# Reading mutations in a minibinder against a flagellar FlbD family protein

Target, a flagellar FlbD family protein: MIEVTRLNGNPMLLNSDLVKTAEASPDTMVTLITGEKLIVKETCAEILERVLDYRAKLLSAVARRLPPGVNLERVVSLISLQNPEGPDKVDPPSSRRSDSR

Starting minibinder, 84 residues: SNYDPDNNIPLTPRARRLIDKIINITEAIIKAIEKHMSGKKARRAVRVLKRIRRILRDLKAKKGSIFAALRAFGAGVRELIRIL

Backbone model:
């Protein structure tokens, strides 16, 4: 689920698995796989980034469930997700921290 | 950006970094499964993960539709969750 803002200012949650296309001109029109269309204030680039961010979090959660993943869990925590805060320049933890593996 | 008729969306630097991170996560998961698991579940999970990696590499290279790739990525993640 990603948060988007309808053109009238109303927030909504969008299931990103339903997005078929997104087109800007100048508003962003999201076409769902159902054929339904939404107009939102977010740019196509913002929608793309939010979808990637959400899917990375899901994949990170999968990685945490693997038993050998003490190293993997840390890799996922450090490289996937977040973001912006620190522009994720920290690769090292994953490569040099292998305490269990 | 590309001439994909379904969506003409440029990949921002942030989107490219996210794709790279997800590829790295995917590769780390493949290695962990291959090293520590065996059997049919492990083989299915690795097959799905390798497909996800291909989808993301193609997306980064702007091959094909961006949102079709994102849907296929989402489907792959859901399948992986059901396997594991």
């Amino acid at each position: 689920m990603i948060e988007v803002t309808r053109l009238n200012g109303n927030p909504m949650l969008l299931n990103s698995d339903l997005v078929k296309t997104a087109e800007a001109s100048p508003d962003t029109m999201v076409t769902l796989i159902t054929g339904e269309k939404l107009i939102v204030k977010e740019t196509c680039a913002e929608i793309l980034e939010r979808v990637l961010d959400y899917r990375a979090k899901l994949l990170s959660a999968v990685a945490r469930r693997l038993p050998p993943g003490v190293n993997l869990e840390r890799v996922v925590s450090l490289i996937s997700l977040q973001n912006p805060e620190g522009p994720d320049k920290v690769d090292p933890p994953s490569s040099r921290r292998s305490d269990s593996r | 950006s590309n001439y994909d008729p379904d969506n003409n969306i440029p990949l921002t630097p942030r989107a490219r970094r996210l794709i790279d991170k997800i590829i790295n996560i995917t590769e780390a998961i493949i290695k962990a499964i291959e090293k520590h698991m065996s059997g049919k579940k492990a083989r299915r999970a690795v097959r799905v993960l390798k497909r996800i990696r291909r989808i993301l590499r193609d997306l980064k290279a702007k091959k094909g539709s961006i949102f079709a790739a994102l849907r296929a990525f989402g489907a792959g993640v859901r399948e992986l969750i059901r396997i594991l």

The site centers on a target helix running roughly from Cys44 to Arg65, flanked by a strand at Lys20 to Glu23. The binder lays its first and third helices against this surface. All structures and outcomes here are computed, and none has been tested by experiment.

Each design adds mutations to the parent sequence, meaning the best binder so far, and is compared with it. Mutated residues always belong to the binder.

## Design 1: Arg14→Lys/His36→Asn

In the first helix, Arg14 forms a salt bridge with target Glu49, and His36 rests on target Pro68. In this binder, the pair of mutations is not predicted to alter binding.

Lys14 still touches target Glu49 without the salt bridge, while Asn36 meets target Val70. Neither original contact seems essential, and the parent sequence stays.

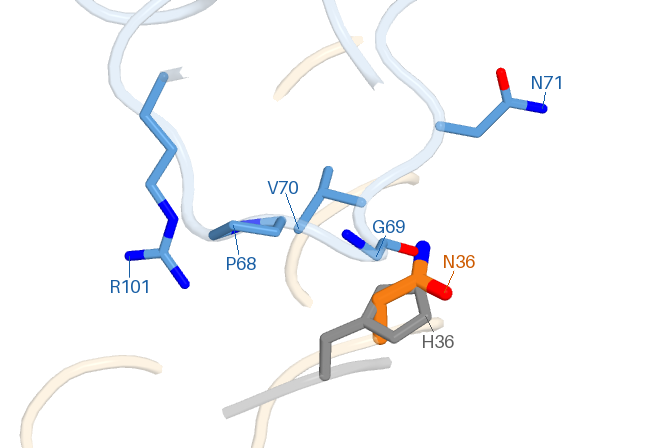
His36→Asn near target Pro68 and Val70, with the old side chain gray, the new one orange and target residues blue. Only one of the repeated predictions is pictured each time, with dashes for its possible hydrogen bonds; the text goes by what most predictions agree on, which may be fewer bonds.

## Design 2: Phe73→Gln

Phe73, in the third helix, lies against target Arg55. Predicted affinity for Phe73→Gln is improved, and the mutation is carried forward.

Gln73 keeps that contact and adds a hydrogen bond to the arginine. A polar partner probably suits this charged side chain better than a phenyl ring, although the binder also shifts, changing contacts elsewhere.

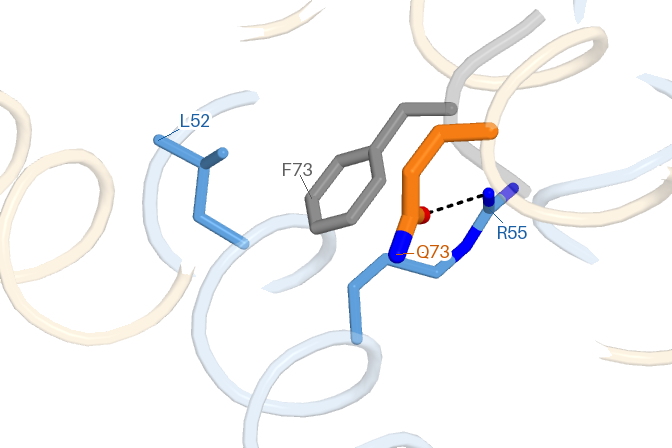
Phe73→Gln beside target Leu52 and Arg55.

## Design 3: Lys21→Ala

Lys21, in the first helix, contacts target Ala56 and Gln82. With Lys21→Ala in place, the binder is expected to match the parent sequence.

Ala21 only grazes target Leu78, suggesting that the long lysine contributes little overall. The mutation is not kept.

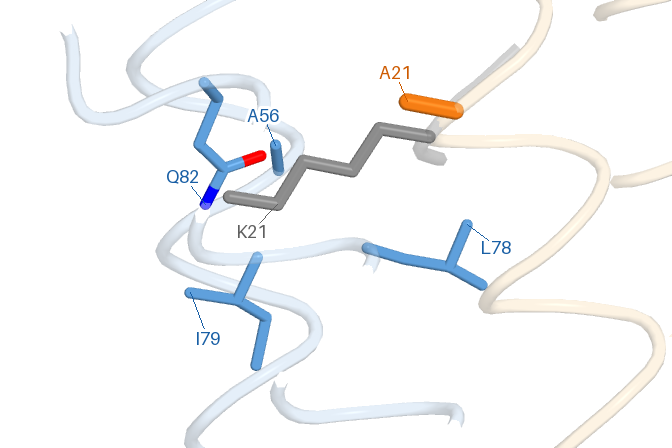
Lys21→Ala with target Ala56, Leu78 and Gln82.

## Design 4: Ala32→Leu/Val77→Ile

Ala32, in the first helix, just reaches target Leu66, while Val77, in the third, brushes target Leu59 and Val62. This variant is predicted to bind more tightly than the parent sequence, and both mutations are kept.

The binder shifts, with Leu32 settling against target Leu66 and Val75, and Ile77 against target Leu58 and Leu59. Larger hydrophobic side chains plausibly fill loose spaces, but this design cannot divide the credit.

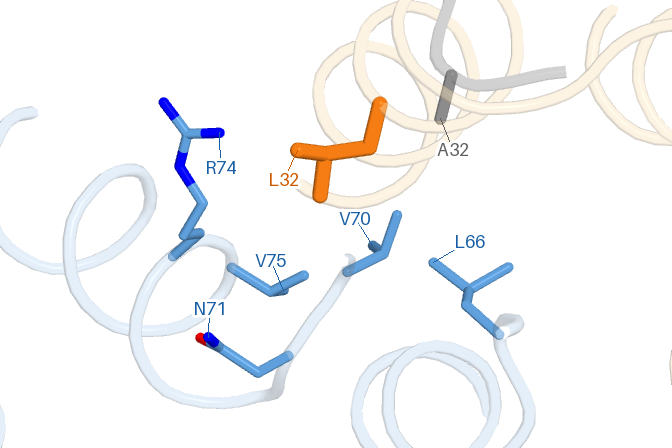
Ala32→Leu among target Leu66, Val70 and Val75.

## Design 5: Ile22→Asn

Ile22, in the first helix, sits against target Leu52 and Ala56. In the Ile22→Asn variant, modelled recognition of the target is improved, making this the new parent sequence.

Asn22 hydrogen-bonds to the backbone of both residues and nestles against target Arg55, Ala56 and Leu59. An amide can both donate and accept hydrogen bonds, which likely repays the cost of placing it among hydrophobic neighbors.

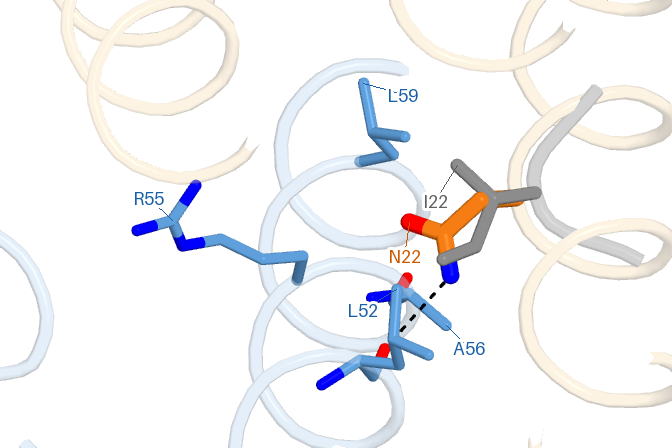
Ile22→Asn with target Leu52, Arg55, Ala56 and Leu59.

## Design 6: Leu32→Ala/Ala69→Lys

Leu32 now contacts target Leu66 and Val70, while Ala69, in the third helix, has no lasting target contact. In this binder, the mutations leave predicted binding about the same, and neither is kept.

Ala32 only skims those residues, and Lys69 finds no partner. Binder His36 and Met37 gain contacts with target Asn71 and Val70, respectively. These may compensate, or Ile77 may have mattered more than Leu32 in design 4.

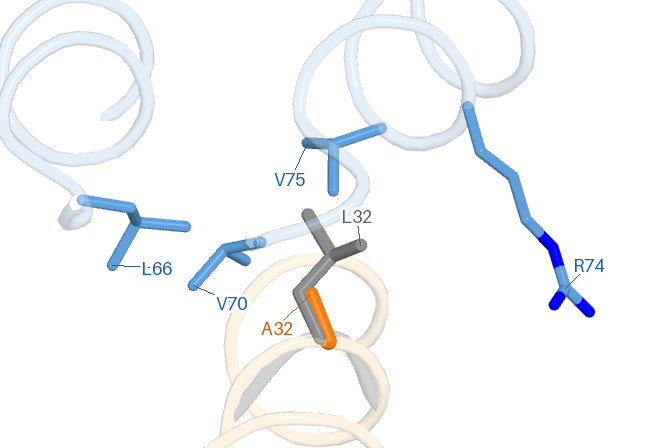
Leu32→Ala near target Leu66 and Val70.

## Design 7: Pro5→Tyr/Ile81→Phe

Pro5, in a loop, touches target Glu23, and Ile81, in the third helix, lightly meets target Val62 and Arg65. Computed affinity for the pair is essentially unaltered, so the parent sequence stands.

Tyr5 adds target Thr21. Phe81 lies against target Ala61, Val62 and Arg65, with a backbone hydrogen bond to the last. Binder Ile29 loses target Leu59, which may offset these additions.

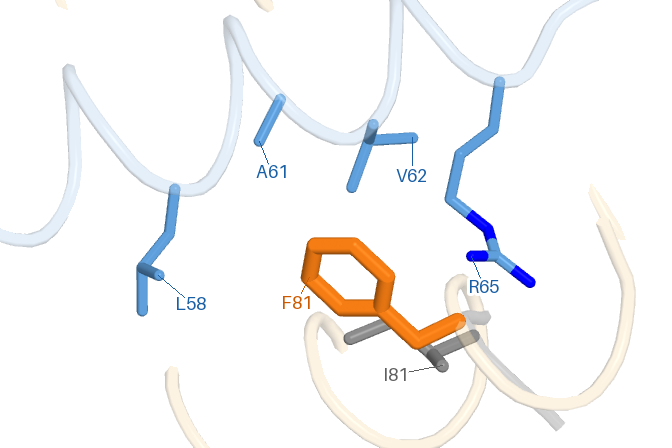
Ile81→Phe beside target Ala61, Val62 and Arg65.

## Design 8: Arg17→Lys

Arg17, in the first helix, makes only glancing contact with target Glu85. With Arg17→Lys in place, the binder is predicted to match the parent sequence, which is retained.

Lys17 has no persistent target partner. Exchanging one positive residue for another at the margin probably changes little.

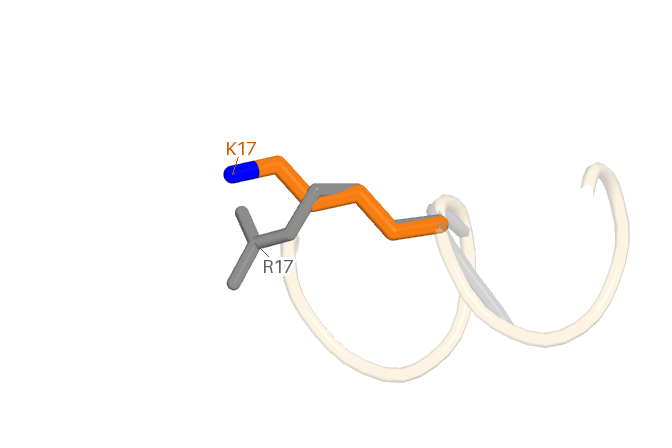
Arg17→Lys, with the old binder overlaid on the new pose and no target residue close enough to draw.

## Design 9: Arg14→Lys/Gln73→Glu

Arg14 pairs with target Glu49, and Gln73 hydrogen-bonds to target Arg55. By prediction, this variant may well bind as tightly as the parent sequence, and it is not carried forward.

Glu73 forms a salt bridge with target Arg55, while Lys14 gives up the one with target Glu49. The effects could cancel, or both could be small.

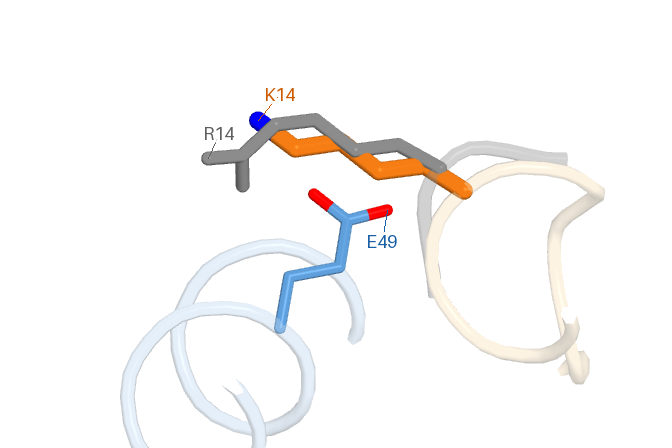
Arg14→Lys beside target Glu49.

## Design 10: Asn22→Tyr/Ile81→Glu

Asn22 bonds to the target backbone at Leu52 and Ala56, while Ile81 grazes target Val62 and Arg65. In this variant, predicted recognition is far poorer than in the parent sequence.

Tyr22 touches target Arg55 and Ala56 but makes neither hydrogen bond, and Glu81 brings a charge against hydrophobic target Val62. Binder Leu32 and Ile77 also lose contacts. Either mutation could be responsible, and both are dropped.

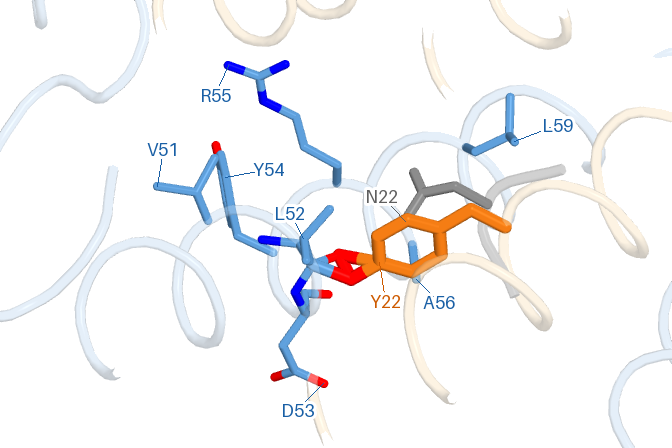
Asn22→Tyr with target Leu52, Arg55, Ala56 and Leu59.

## Design 11: Asn24→Leu/Thr26→Trp

In the first helix, Asn24 brushes target Asn83, and Thr26 just reaches target Leu59. In this binder, the mutations sharply reduce predicted binding and are discarded.

Leu24 contacts target Ile79 and Asn83, and Trp26 presses on target Leu59. Meanwhile, binder Asn22 loses its packing with target Arg55 and Leu59 and its hydrogen bond to target Ala56. The bulky tryptophan may displace it, though neither mutation is tested alone.

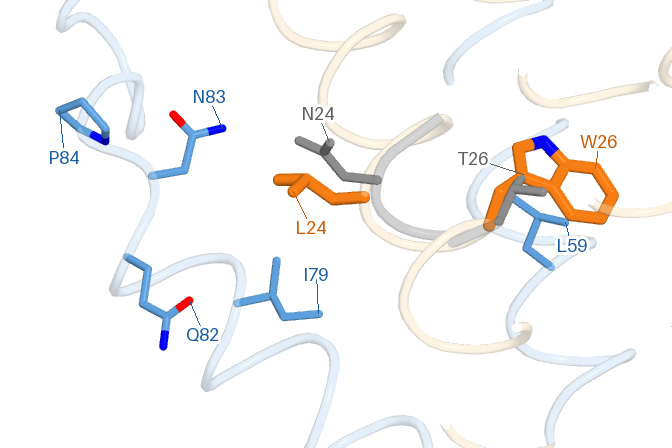
Asn24→Leu/Thr26→Trp near target Leu59, Ile79 and Asn83.

## Design 12: Arg17→Leu/Phe67→Tyr

Arg17 skims target Glu85, while Phe67, in the third helix, fits against target Val19, Thr21, Ala22 and Ile47. Modelled affinity for the pair is about unaltered, and the parent sequence stays.

Leu17 makes no stable target contact, and Tyr67 retains only target Val19. The contacts do not explain why this loss is tolerated.

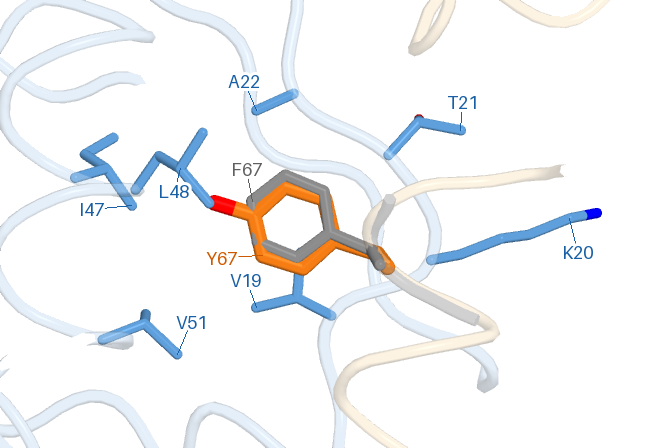
Phe67→Tyr among target Val19, Thr21, Ala22 and Ile47.

## Design 13: Phe67→Glu

Phe67 spans the patch between the target's strand and its helical Ile47. With Phe67→Glu in place, the binder is predicted to underperform the parent sequence, so phenylalanine remains.

Glu67 touches target Lys20 and Thr21 and hydrogen-bonds to the backbone of target Ala22, but leaves target Val19 and Ile47. Since tyrosine is tolerated, the patch seems to prefer an aromatic ring to a charge, even one that gains a hydrogen bond.

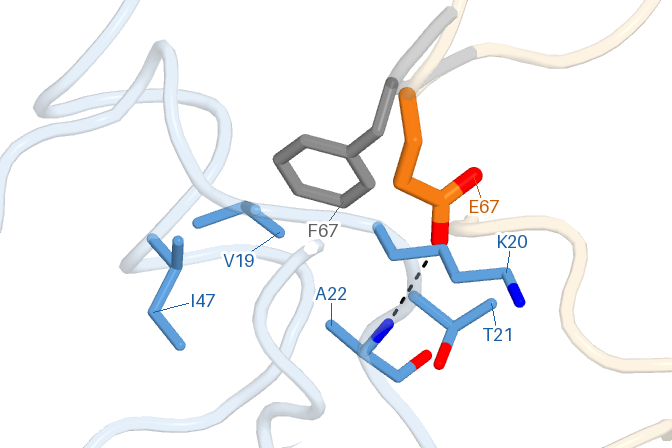
Phe67→Glu with target Val19, Lys20, Thr21, Ala22 and Ile47.

## Design 14: Leu18→Lys/Arg71→His

Leu18, in the first helix, contacts target Glu49, Leu52 and Asp53. Arg71, in the third, touches target Asp17 and Ile33 and bonds to the backbone of target Val19. This variant is expected to bind less tightly than the parent sequence and is set aside.

Lys18 keeps its neighbors and adds a salt bridge to target Asp53. His71 trades the arginine's contacts for a hydrogen bond to the backbone of target Asp17. Histidine's shorter reach or partial burial of the lysine's charge could explain the decline.

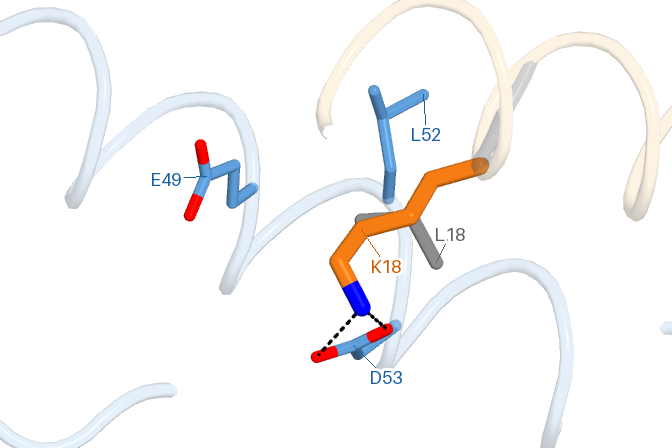
Leu18→Lys near target Glu49, Leu52 and Asp53, with the old binder overlaid on the new pose.

## Design 15: Leu70→Tyr

Leu70, in the third helix, rests on target Val51 and Leu52, and its backbone hydrogen-bonds to target Arg55. In the Leu70→Tyr variant, computed recognition is far poorer than in the parent sequence, so leucine stays.

Tyr70 keeps the backbone bond and target Val51 but exchanges target Leu52 for Val19. Binder Asn22 and Phe67 lose some packing, and binder Arg71 loses its hydrogen bond. The ring is probably too large here and unsettles its neighbors.

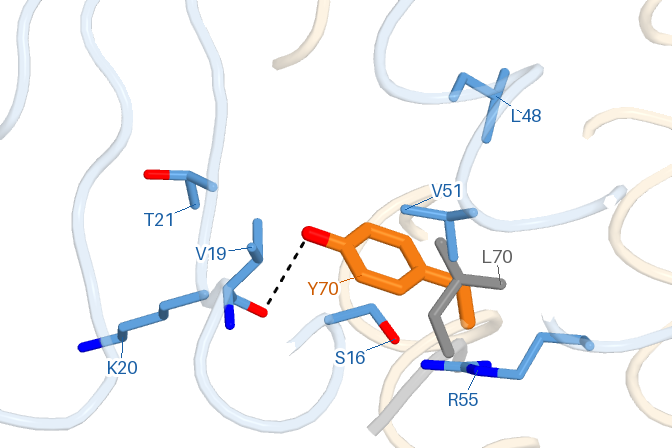
Leu70→Tyr among target Val19, Val51 and Arg55.

## Design 16: Ile25→Met

Ile25, in the first helix, lies against target Ala56 and Leu59. In this binder, Ile25→Met does not appreciably alter predicted binding and is not kept.

Met25 preserves both contacts and adds target Ser60, while binder Ile81 engages target Arg65. Either hydrophobic side chain appears adequate.

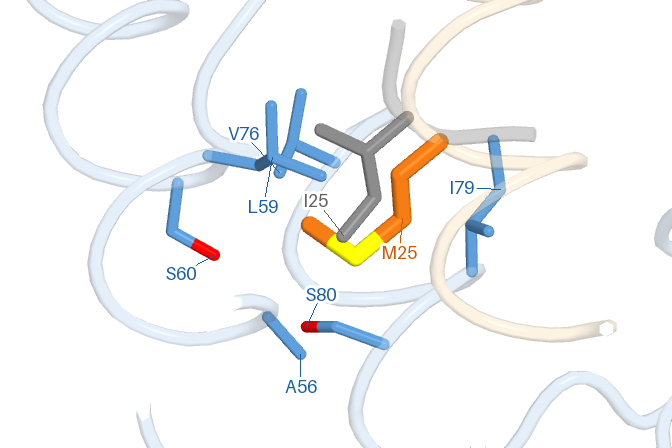
Ile25→Met beside target Ala56, Leu59 and Ser60.

## What the target wants from a binder

Design 5 is the best overall and ranks far above the start, with a confidently predicted interface. It carries Ile22→Asn/Ala32→Leu/Phe73→Gln/Val77→Ile.

Final sequence: SNYDPDNNIPLTPRARRLIDKNINITEAIIKLIEKHMSGKKARRAVRVLKRIRRILRDLKAKKGSIFAALRAQGAGIRELIRIL

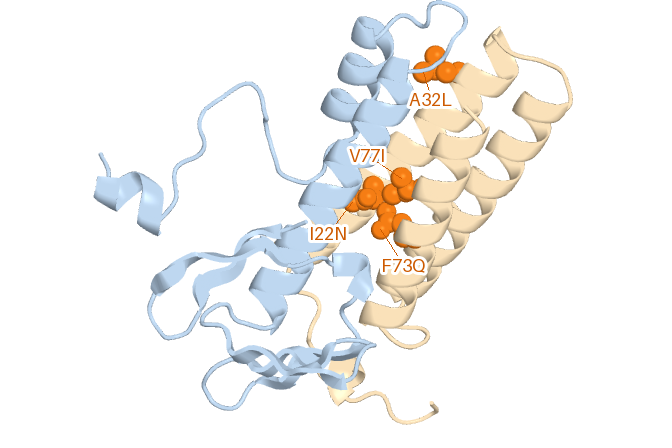
The final complex, with the target pale blue, the binder pale orange and side chains that differ from the start as orange spheres.

The predictions favor a hydrophobic face with precisely placed polar groups. Binder Asn22 reaches the target backbone at Leu52 and Ala56, while binder Gln73 partners target Arg55, a role glutamate may also fill.

Around these, they favor leucine at binder position 70, an aromatic ring at 67, and isoleucine or methionine at 25. Binder Leu32 and Ile77 help as a pair, although Leu32 appears replaceable. Binder Leu18 and Arg71 are best retained, since changing them together weakens predicted binding. Binder positions 14, 17 and 21 tolerate the substitutions tried.

The predictions argue against glutamate at binder position 67, tyrosine at 70, and combinations that put bulky rings at 22 or 26. A new contact tends not to pay when it disturbs the packing and hydrogen bonds already in place.